# Designing a minibinder against a Lysobacter OmpA family protein

The target was an OmpA family protein from an unclassified Lysobacter, possibly a single domain of it.

Target sequence: MTKIVCGITAWFFAVATTGCAKSELQRESLPPLTSIELNRVHFKAGHPMPGESLDSAVLGPIDKQLSLLKENVALLLNTPGLGAEVIGFSDVNECSGAECRSLSSRRAQLVYRWLLDQSVPASKIKMGEPGGSDWPVDNGVSEQSREKNRRVQLEFLILEGGH

Starting binder, 84 residues: MSEEEEEEEEEEEDIEVAEYYVKKLEEAMTLIDMVVESYLENGEEGMSLEIFFKVLLKLLKFQIEVLEEFIEFVEKVLERLEEQ

The predicted pose of the binder on its target:
């Protein structure tokens, strides 16, 4: 219910929450804001395959991608109270249906594990719901446009308790 | 259903949207304060000056975006009220 307002049932995202007439119109149209985020990581089309390493899956040059992630690590390790939500995304051309959520999830899992390997405490990072292909940052059909969508975003999270 | 009840509902929804924007501004300012305090305590032993200013710039640009959207919302509400 609720927020179909109400956007509750996190597991089933099921926007099948239909039934809130008036409140739906205004509450559901809360203005979209871009989220505040750390550096993104971009992926090769269709990657990772299950079991593939982050180094193999990210769009080259790998050193530049890892440098951006290391900046994220420095900020997270040195700013008490700061966390990140790790959210994967896909481009509509590389997958279809449930495949897009699975690919998005694999992308986020690789980055999440990489952050843990860099000694970011698990209490500072949260896996977000996979974004799939429904949230493009660029709707163009060129490879340059599609590359922007094949990504993991790390969104700022203020941890309860501050320090 | 009375016109008073509809106006109260609309007013409550407008206030909820305004509260949403205020919370986003507060969130951004909290992040700025946290990053600045961290750098003042640890200096470059914690994070480089370059990273510090890159993050500060991101946070400041986000605040500007929130303010611009908030202003647009307020303008829309005022237009709506003037039509009544």
């Amino acid at each position: 219910m609720t927020k179909i307002v109400c956007g509750i049932t996190a597991w089933f995202f099921a926007v099948a929450t239909t039934g809130c007439a008036k409140s739906e119109l205004q509450r559901e149209s809360l203005p979209p804001l871009t989220s505040i985020e750390l550096n993104r990581v971009h992926f090769k089309a269709g990657h990772p395959m299950p079991g593939e390493s982050l180094d193999s899956a990210v769009l080259g040059p790998i050193d530049k991608q890892l440098s951006l992630l290391k900046e994220n690590v420095a900020l997270l390790l040195n700013t008490p109270g700061l966390g990140a939500e790790v959210i994967g995304f896909s481009d509509v051309n590389e997958c279809s249906g449930a495949e897009c959520r699975s690919l998005s999830s694999r992308r986020a899992q690789l980055v999440y594990r990489w952050l843990l390997d860099q000694s970011v405490p698990a209490s500072k990072i949260k896996m977000g719901e996979p974004g799939g292909s429904d949230w493009p940052v660029d709707n163009g059909v060129s490879e340059q446009s599609r590359e922007k969508n094949r990504r993991v975003q790390l969104e700022f999270l203020i941890l309860e308790g501050g320090h | 259903m009375s016109e008073e009840e509809e106006e109260e509902e609309e007013e409550e929804e407008d206030i909820e949207v305004a509260e949403y924007y205020v919370k986003k501004l507060e969130e951004a300012m909290t992040l700025i304060d946290m990053v600045v305090e961290s750098y003042l305590e640890n200096g470059e032993e914690g994070m480089s000056l370059e990273i510090f200013f890159k993050v500060l710039l991101k946070l400041l640009k986000f605040q500007i975006e929130v303010l611009e959207e908030f202003i647009e919302f307020v303008e829309k509400v005022l237009e709506r009220l003037e039509e009544q």

The site joined a target loop (P31 to I36), strand residues (L82, F156, I158), and a helix with the turn after it (E71 to G81). The binder met it with two helices and their connecting loop. All structures and binding effects described here were computed, and however plausible, none was measured.

Each variant was made from, and compared with, the best design so far, called the parent. Substitutions always refer to the binder.

## M34Q

Binder M34, in helix 1, packed against target T79, G81 and L82. With glutamine there, predicted affinity was lower, and the variant was dropped. It could not be placed reliably on the target. Glutamine is close to methionine in length, but its amide needs hydrogen-bond partners, which this patch may not have offered.

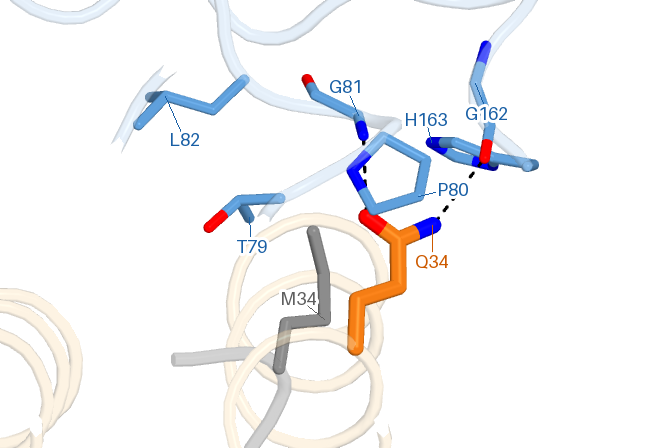
M34Q near target T79, G81 and L82, with the old side chain gray, the new one orange and target residues blue. Throughout, dashed lines are the polar contacts of just the one model drawn; only those that persist from model to model count as bonds in the text.

## M47F

M47, in the binder's loop, touched target L75. The phenylalanine variant ranked better and became the parent. Its ring lay against target A74, L75 and N78, probably covering that helix face more fully than the flexible methionine had. Elsewhere, binder I51 reached target L75, K58 bonded to the backbone of target E37, and F62 reached target L33, while Y20 left target P31.

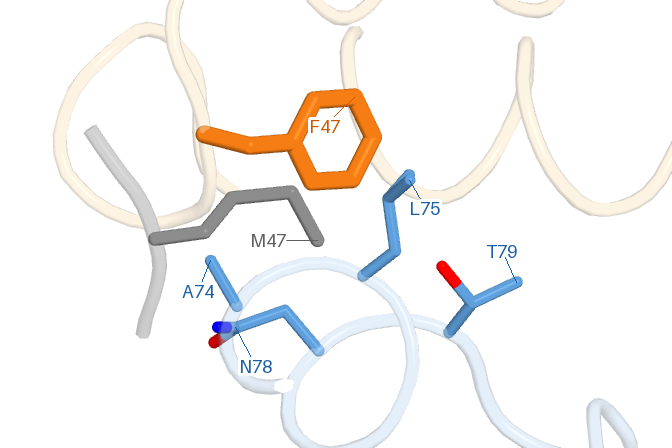
M47F beside target A74, L75 and N78.

## L31Q, K58F, V66L and E72L

L31, in helix 1, sat against target I36, F156 and I158. In helix 2, K58 hydrogen-bonded to the backbone of target E37 and L38, V66 touched target L33, and E72 had no stable partner.

Together the substitutions ranked far worse, leaving no dependable model of the complex. Putting an amide into a hydrophobic cluster and removing lysine's hydrogen bonds were both plausible costs, but neither was isolated.

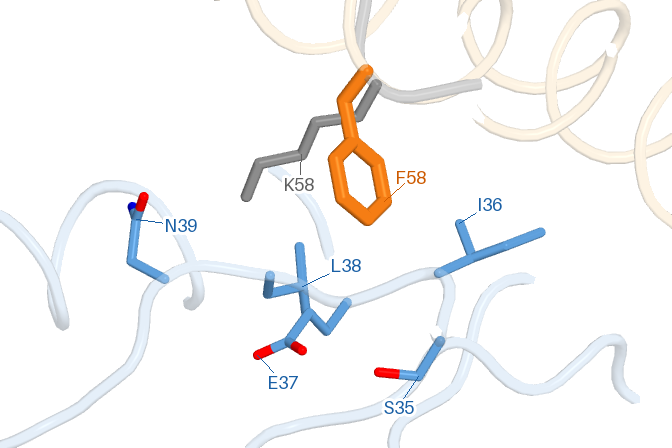
K58F alongside target I36, E37 and L38.

## F62Y

F62, in helix 2, rested on target L33, T34 and I36. Adding a hydroxyl left predicted affinity essentially unchanged, so the parent stayed. Tyrosine kept target T34 and I36 and traded L33 for S35, suggesting that either aromatic ring suited this loop.

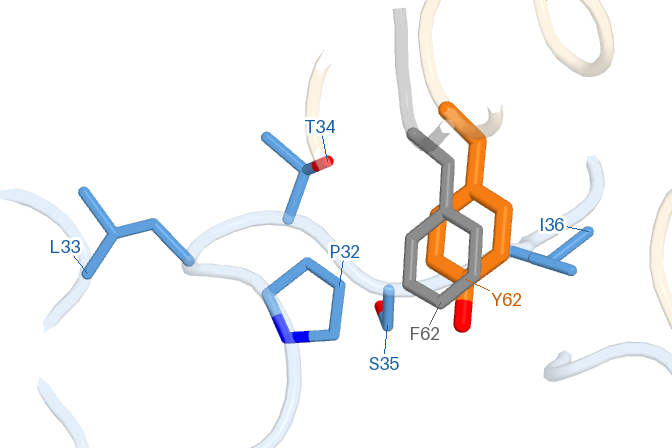
F62Y with target L33, T34, S35 and I36.

## L31R, I51A, E65L and R80V

Binder L31 contacted target I36, F156 and I158. In helix 2, I51 touched target E71 and L75, while E65 packed on target L33 and T34 and hydrogen-bonded to the side chain and backbone of T34. Binder R80 made no lasting contact.

This set was predicted to weaken binding greatly, and no credible pose emerged. A charge among hydrophobic residues, reduced packing at 51 and lost hydrogen bonds at 65 could each have contributed.

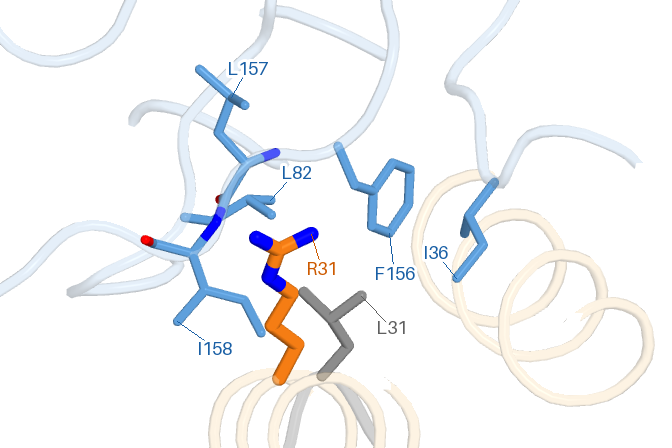
L31R facing target I36, F156 and I158.

## E6D, L31M, F47H and I51V

Binder E6, early in helix 1, had no steady partner. L31 met target I36, F156 and I158, F47 covered target A74, L75 and N78, and I51 met target E71 and L75.

Predicted affinity was much lower, and the binder's placement became uncertain. Although the substitutions look mild, they altered shape or polarity at three packing positions at once, so small losses may have added up.

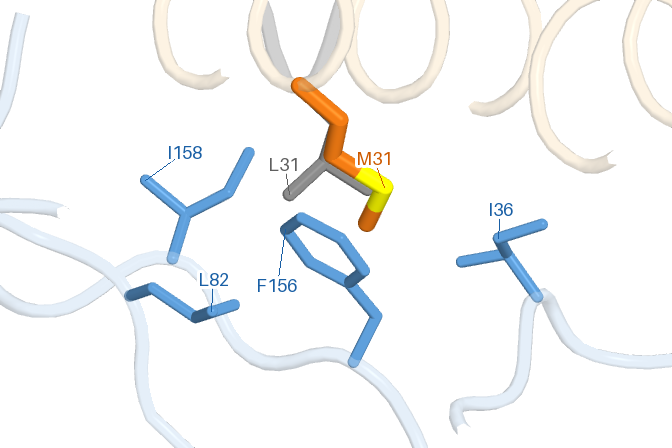
L31M among target I36, L82, F156 and I158.

## E10Q and E27Q

In helix 1, E10 had no consistent contact and E27 leaned on target I158. Neutralizing both gave about the same rank, and the parent was kept. Q27 touched target I36 instead, binder M34 gained target I158, and binder L59 lost target F156. The charge at 27 appeared dispensable.

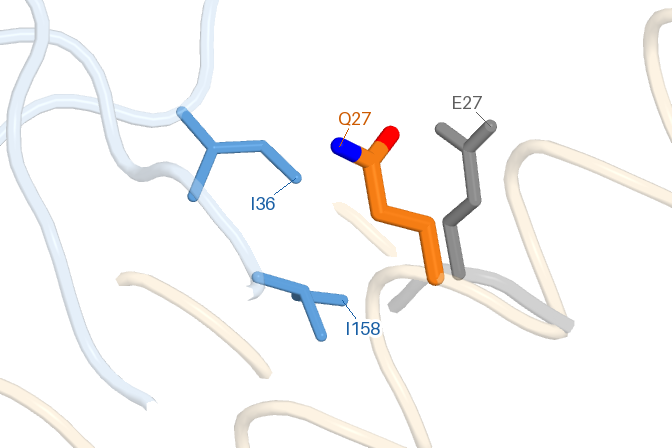
E27Q near target I36 and I158.

## K54R

K54, in helix 2, formed a salt bridge with target E71. Arginine made no appreciable difference to predicted affinity and was not adopted here. The bridge survived, so either cation seemed adequate. As the pose shifted, binder F62 gained target S35, E65 lost its packing and backbone bond with target T34, and V66 left target L33.

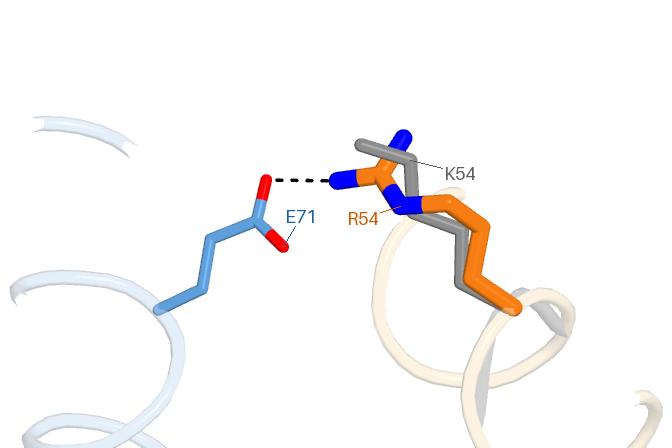
K54R opposite target E71.

## E27A, M34F, V35T and I51L

Binder E27 touched target I158, M34 lay on target T79, G81 and L82, V35 grazed target T79, and I51 met target E71 and L75. The variant ranked far worse.

In a shifted pose, F34 contacted target P80, G81 and G162. L51 lost target L75, and A27 and T35 made only glancing contacts. Binder L31 exchanged target I36 for L82, while T30 and S38 lost their packing on target I158 and T79, respectively. The bulky ring may have displaced helix 1, though any of the substitutions could have mattered.

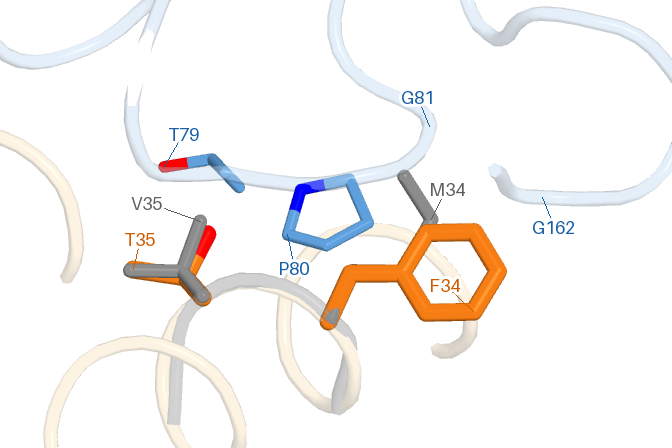
M34F and V35T by target T79, P80, G81 and G162.

## E10Q

Binder E10, which had no regular target partner, was now changed alone. The variant ranked level with the parent and was set aside. Glutamine found no partner either, as expected for a position outside the interface.

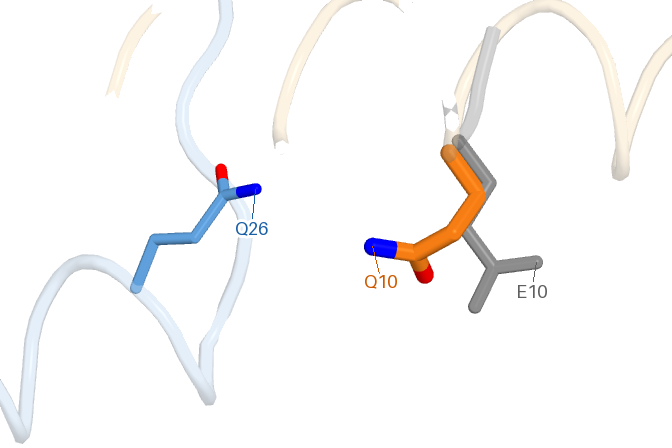
E10Q shown with target Q26.

## E6K, M34L, S38A and F62Y

Binder E6 lacked a steady contact, and M34 touched target T79, G81 and L82. S38, in helix 1, packed on target T79 and hydrogen-bonded to the backbone of target N78. F62 lay on target L33, T34 and I36.

The combination was predicted to strengthen binding, and all four substitutions passed into the new parent. The pose moved, with L34 on target G81, A38 on target T79, Y62 on target T34 and I36, and K6 still unpaired.

These sparser contacts do not explain the gain. Leucine and alanine favor helices and may have seated helix 1 better. F62Y had been neutral alone, but no single substitution could be credited.

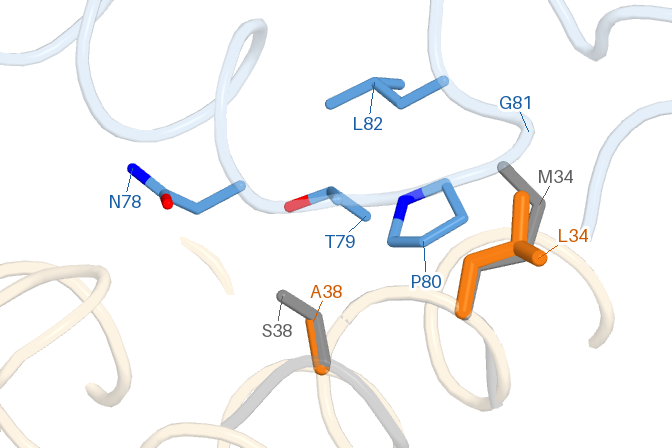
M34L and S38A against target N78, T79 and G81.

## V55A

V55, in helix 2, contacted target L75 and F156. Shortening it to alanine left the ranking about where it was, and valine was retained. A55 touched only target L75. In the altered pose, binder K24 lost target L33 and K58 lost its bond to target E37, so those contacts seemed nonessential here.

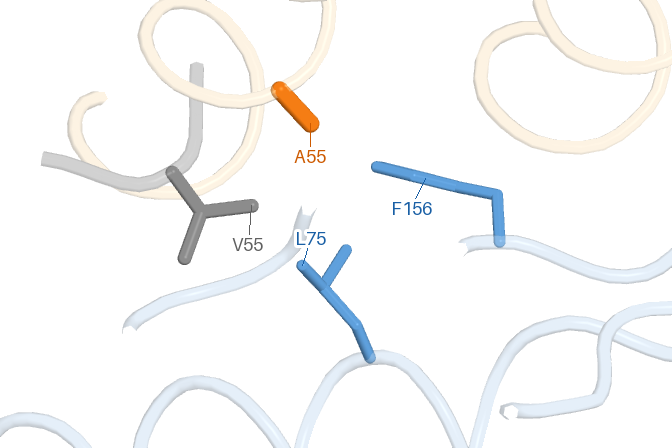
V55A with target L75 and F156.

## E12F, V35N, F47Y and I51N

Binder E12 had no stable contact and V35 brushed target T79. F47 covered target A74, L75 and N78, near I51 on target E71 and L75.

Predicted affinity was far lower, with no trustworthy pose. Added polarity around target L75, particularly asparagine at 51, was a plausible but unproven cause.

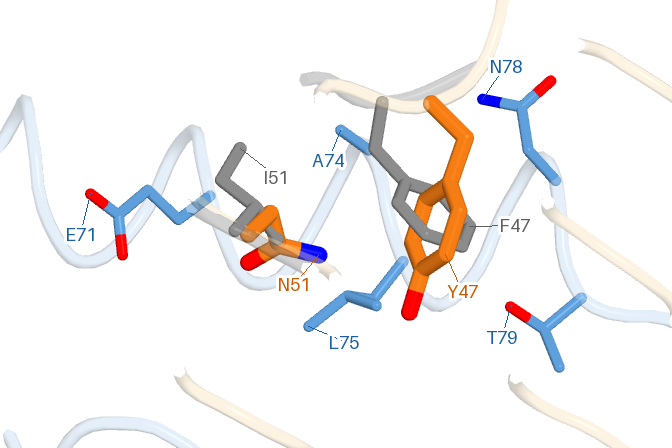
F47Y and I51N around target E71, A74, L75 and N78.

## E19D, Y20A, V22F and L34A

In helix 1, Y20 packed against target L30 and L33, and L34 against target G81. E19 and V22 had no lasting partners.

The variant ranked worse and was discarded. The binder shifted, A34 only skimmed target T79 and P80, and positions 19, 20 and 22 held no steady contacts. Trimming two packing side chains probably cost hydrophobic burial, though their shares could not be separated.

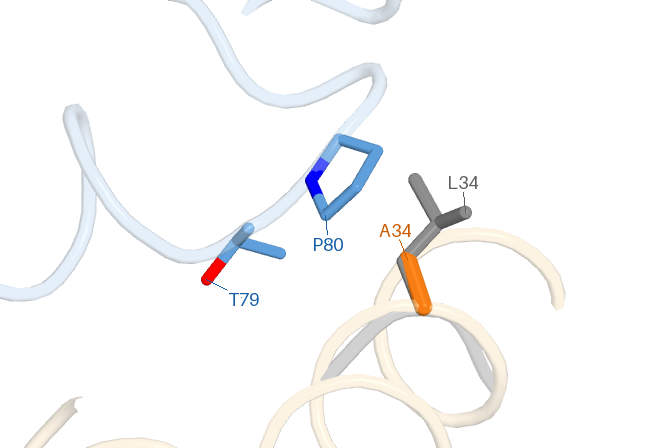
L34A near target T79 and P80.

## E16D, Y21W, K23S and L59I

Binder E16 and K23 had no regular contacts, and Y21 lightly touched target L30, P31 and L33. L59, in helix 2, packed on target I36 and F156.

Predicted affinity hardly moved, and the parent stood. With the pose shifted, W21 packed on target L30 and L33, but I59 lost target I36 and binder Y20 lost target L33. D16 grazed target T9, S23 and Q26, while binder S23 stayed free. Gains and losses may have cancelled.

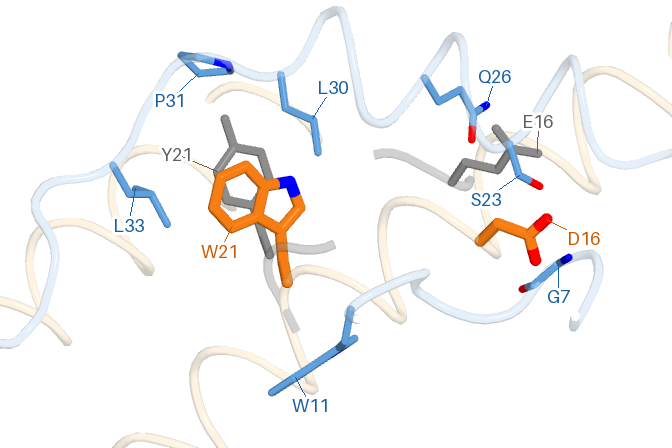
E16D and Y21W with target Q26, L30 and L33.

## E13N

E13, in helix 1, made no persistent contact. The asparagine variant ranked much like the parent and was not kept. N13 brushed target S29, and a shift brought binder Y21 onto target P31. These peripheral contacts apparently added little.

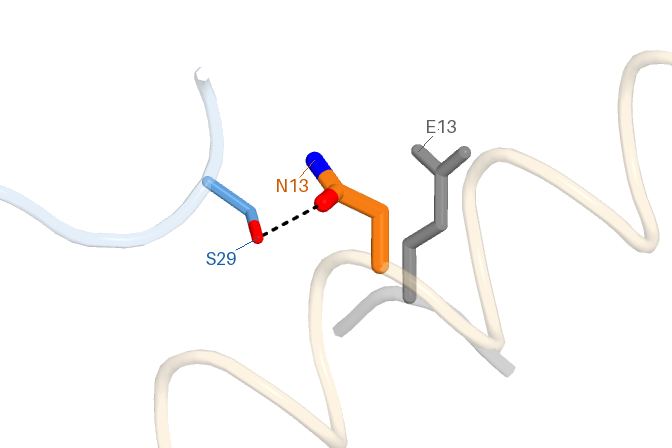
E13N beside target S29.

## K54R and E69K

In helix 2, K54 paired with target E71 and E69 touched target L33. With both replaced, predicted affinity was higher, and this variant became the parent.

The pose adjusted, R54 kept the salt bridge, and K69 packed on target P31 as well as L33. Lysine's long aliphatic stem may have suited this nonpolar loop. Since K54R had been neutral in an earlier parent, E69K was the likelier contributor, but it was never tested alone.

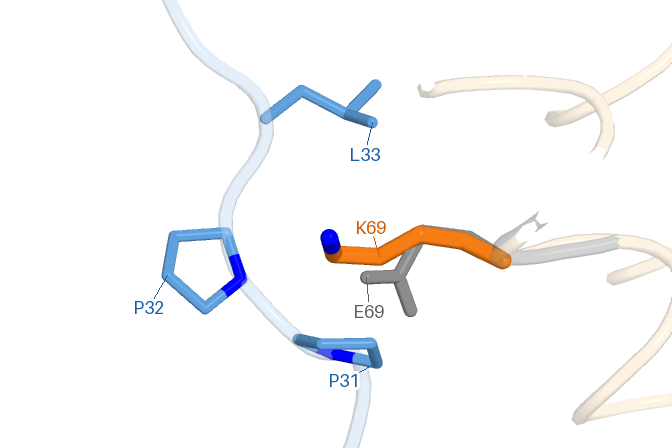
E69K next to target P31, P32 and L33.

## E16G, Y20R, V35E and F47Y

Binder E16 had no steady partner, Y20 lay on target L30 and L33, V35 grazed target T79, and F47 covered target A74, L75 and N78. These substitutions were predicted to weaken binding and were not carried forward.

Yet new hydrogen bonds appeared in the shifted pose: R20 to the backbone of target E28, E35 to target T79, and binder N42 to the backbone of target N78. Y47 kept the ring's contacts, G16 brushed target Q26, and binder K24 gained target L30. R20 packed on target Q26, E28 and L30 but not L33, while V17 lost target L30 and K69 lost target P31.

Exposed hydrogen bonds compete with water and may not have repaid the lost packing. Glycine could also have loosened helix 1.

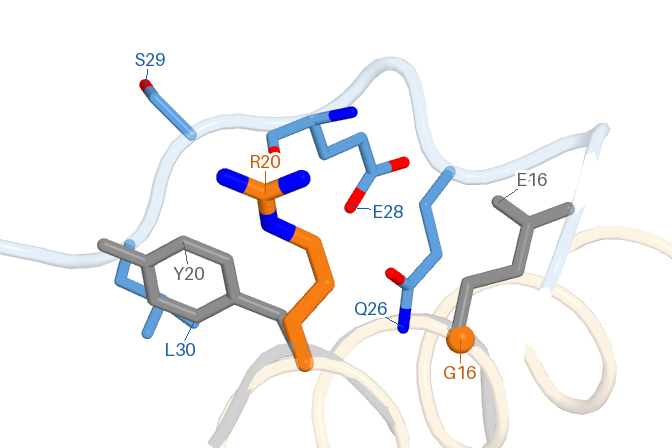
Y20R and E16G near target Q26, E28 and L30.

## The best design and what the target wants

The best design came from the K54R and E69K variant and also carried E6K, M34L, S38A, M47F and F62Y. It ranked far better than the start, with a confidently predicted interface.

Best sequence: MSEEEKEEEEEEEDIEVAEYYVKKLEEAMTLIDLVVEAYLENGEEGFSLEIFFRVLLKLLKYQIEVLEKFIEFVEKVLERLEEQ

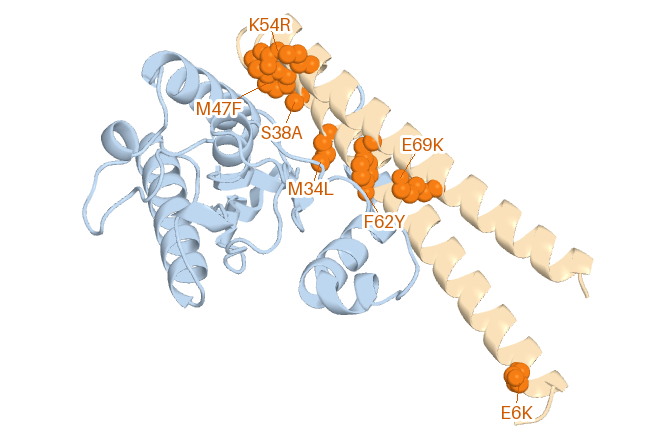
The final complex, with the target pale blue, the binder pale orange and side chains that differ from the start as orange spheres.

The predictions favor hydrophobic packing across the site. Phenylalanine at binder position 47, over target A74, L75 and N78, gave the only gain traceable to one substitution. They also favor keeping binder L31 against target I36, F156 and I158, and binder I51 against target L75. Every variant altering either ranked far worse, though always with other substitutions present.

By target T79 and G81, the models favor a medium-sized nonpolar residue at binder position 34, with leucine accompanied by alanine at 38. Along the target loop from L30 to I36, they favor aromatic rings at binder positions 20 and 62, glutamate at 65 to hydrogen-bond with target T34, and probably lysine at 69. Lysine or arginine at binder position 54 suits target E71.

The predictions argue against glutamine at 34 and, less directly, against shrinking or greatly enlarging that residue, adding polarity at 31, 47 or 51, or trading nonpolar packing for exposed hydrogen bonds.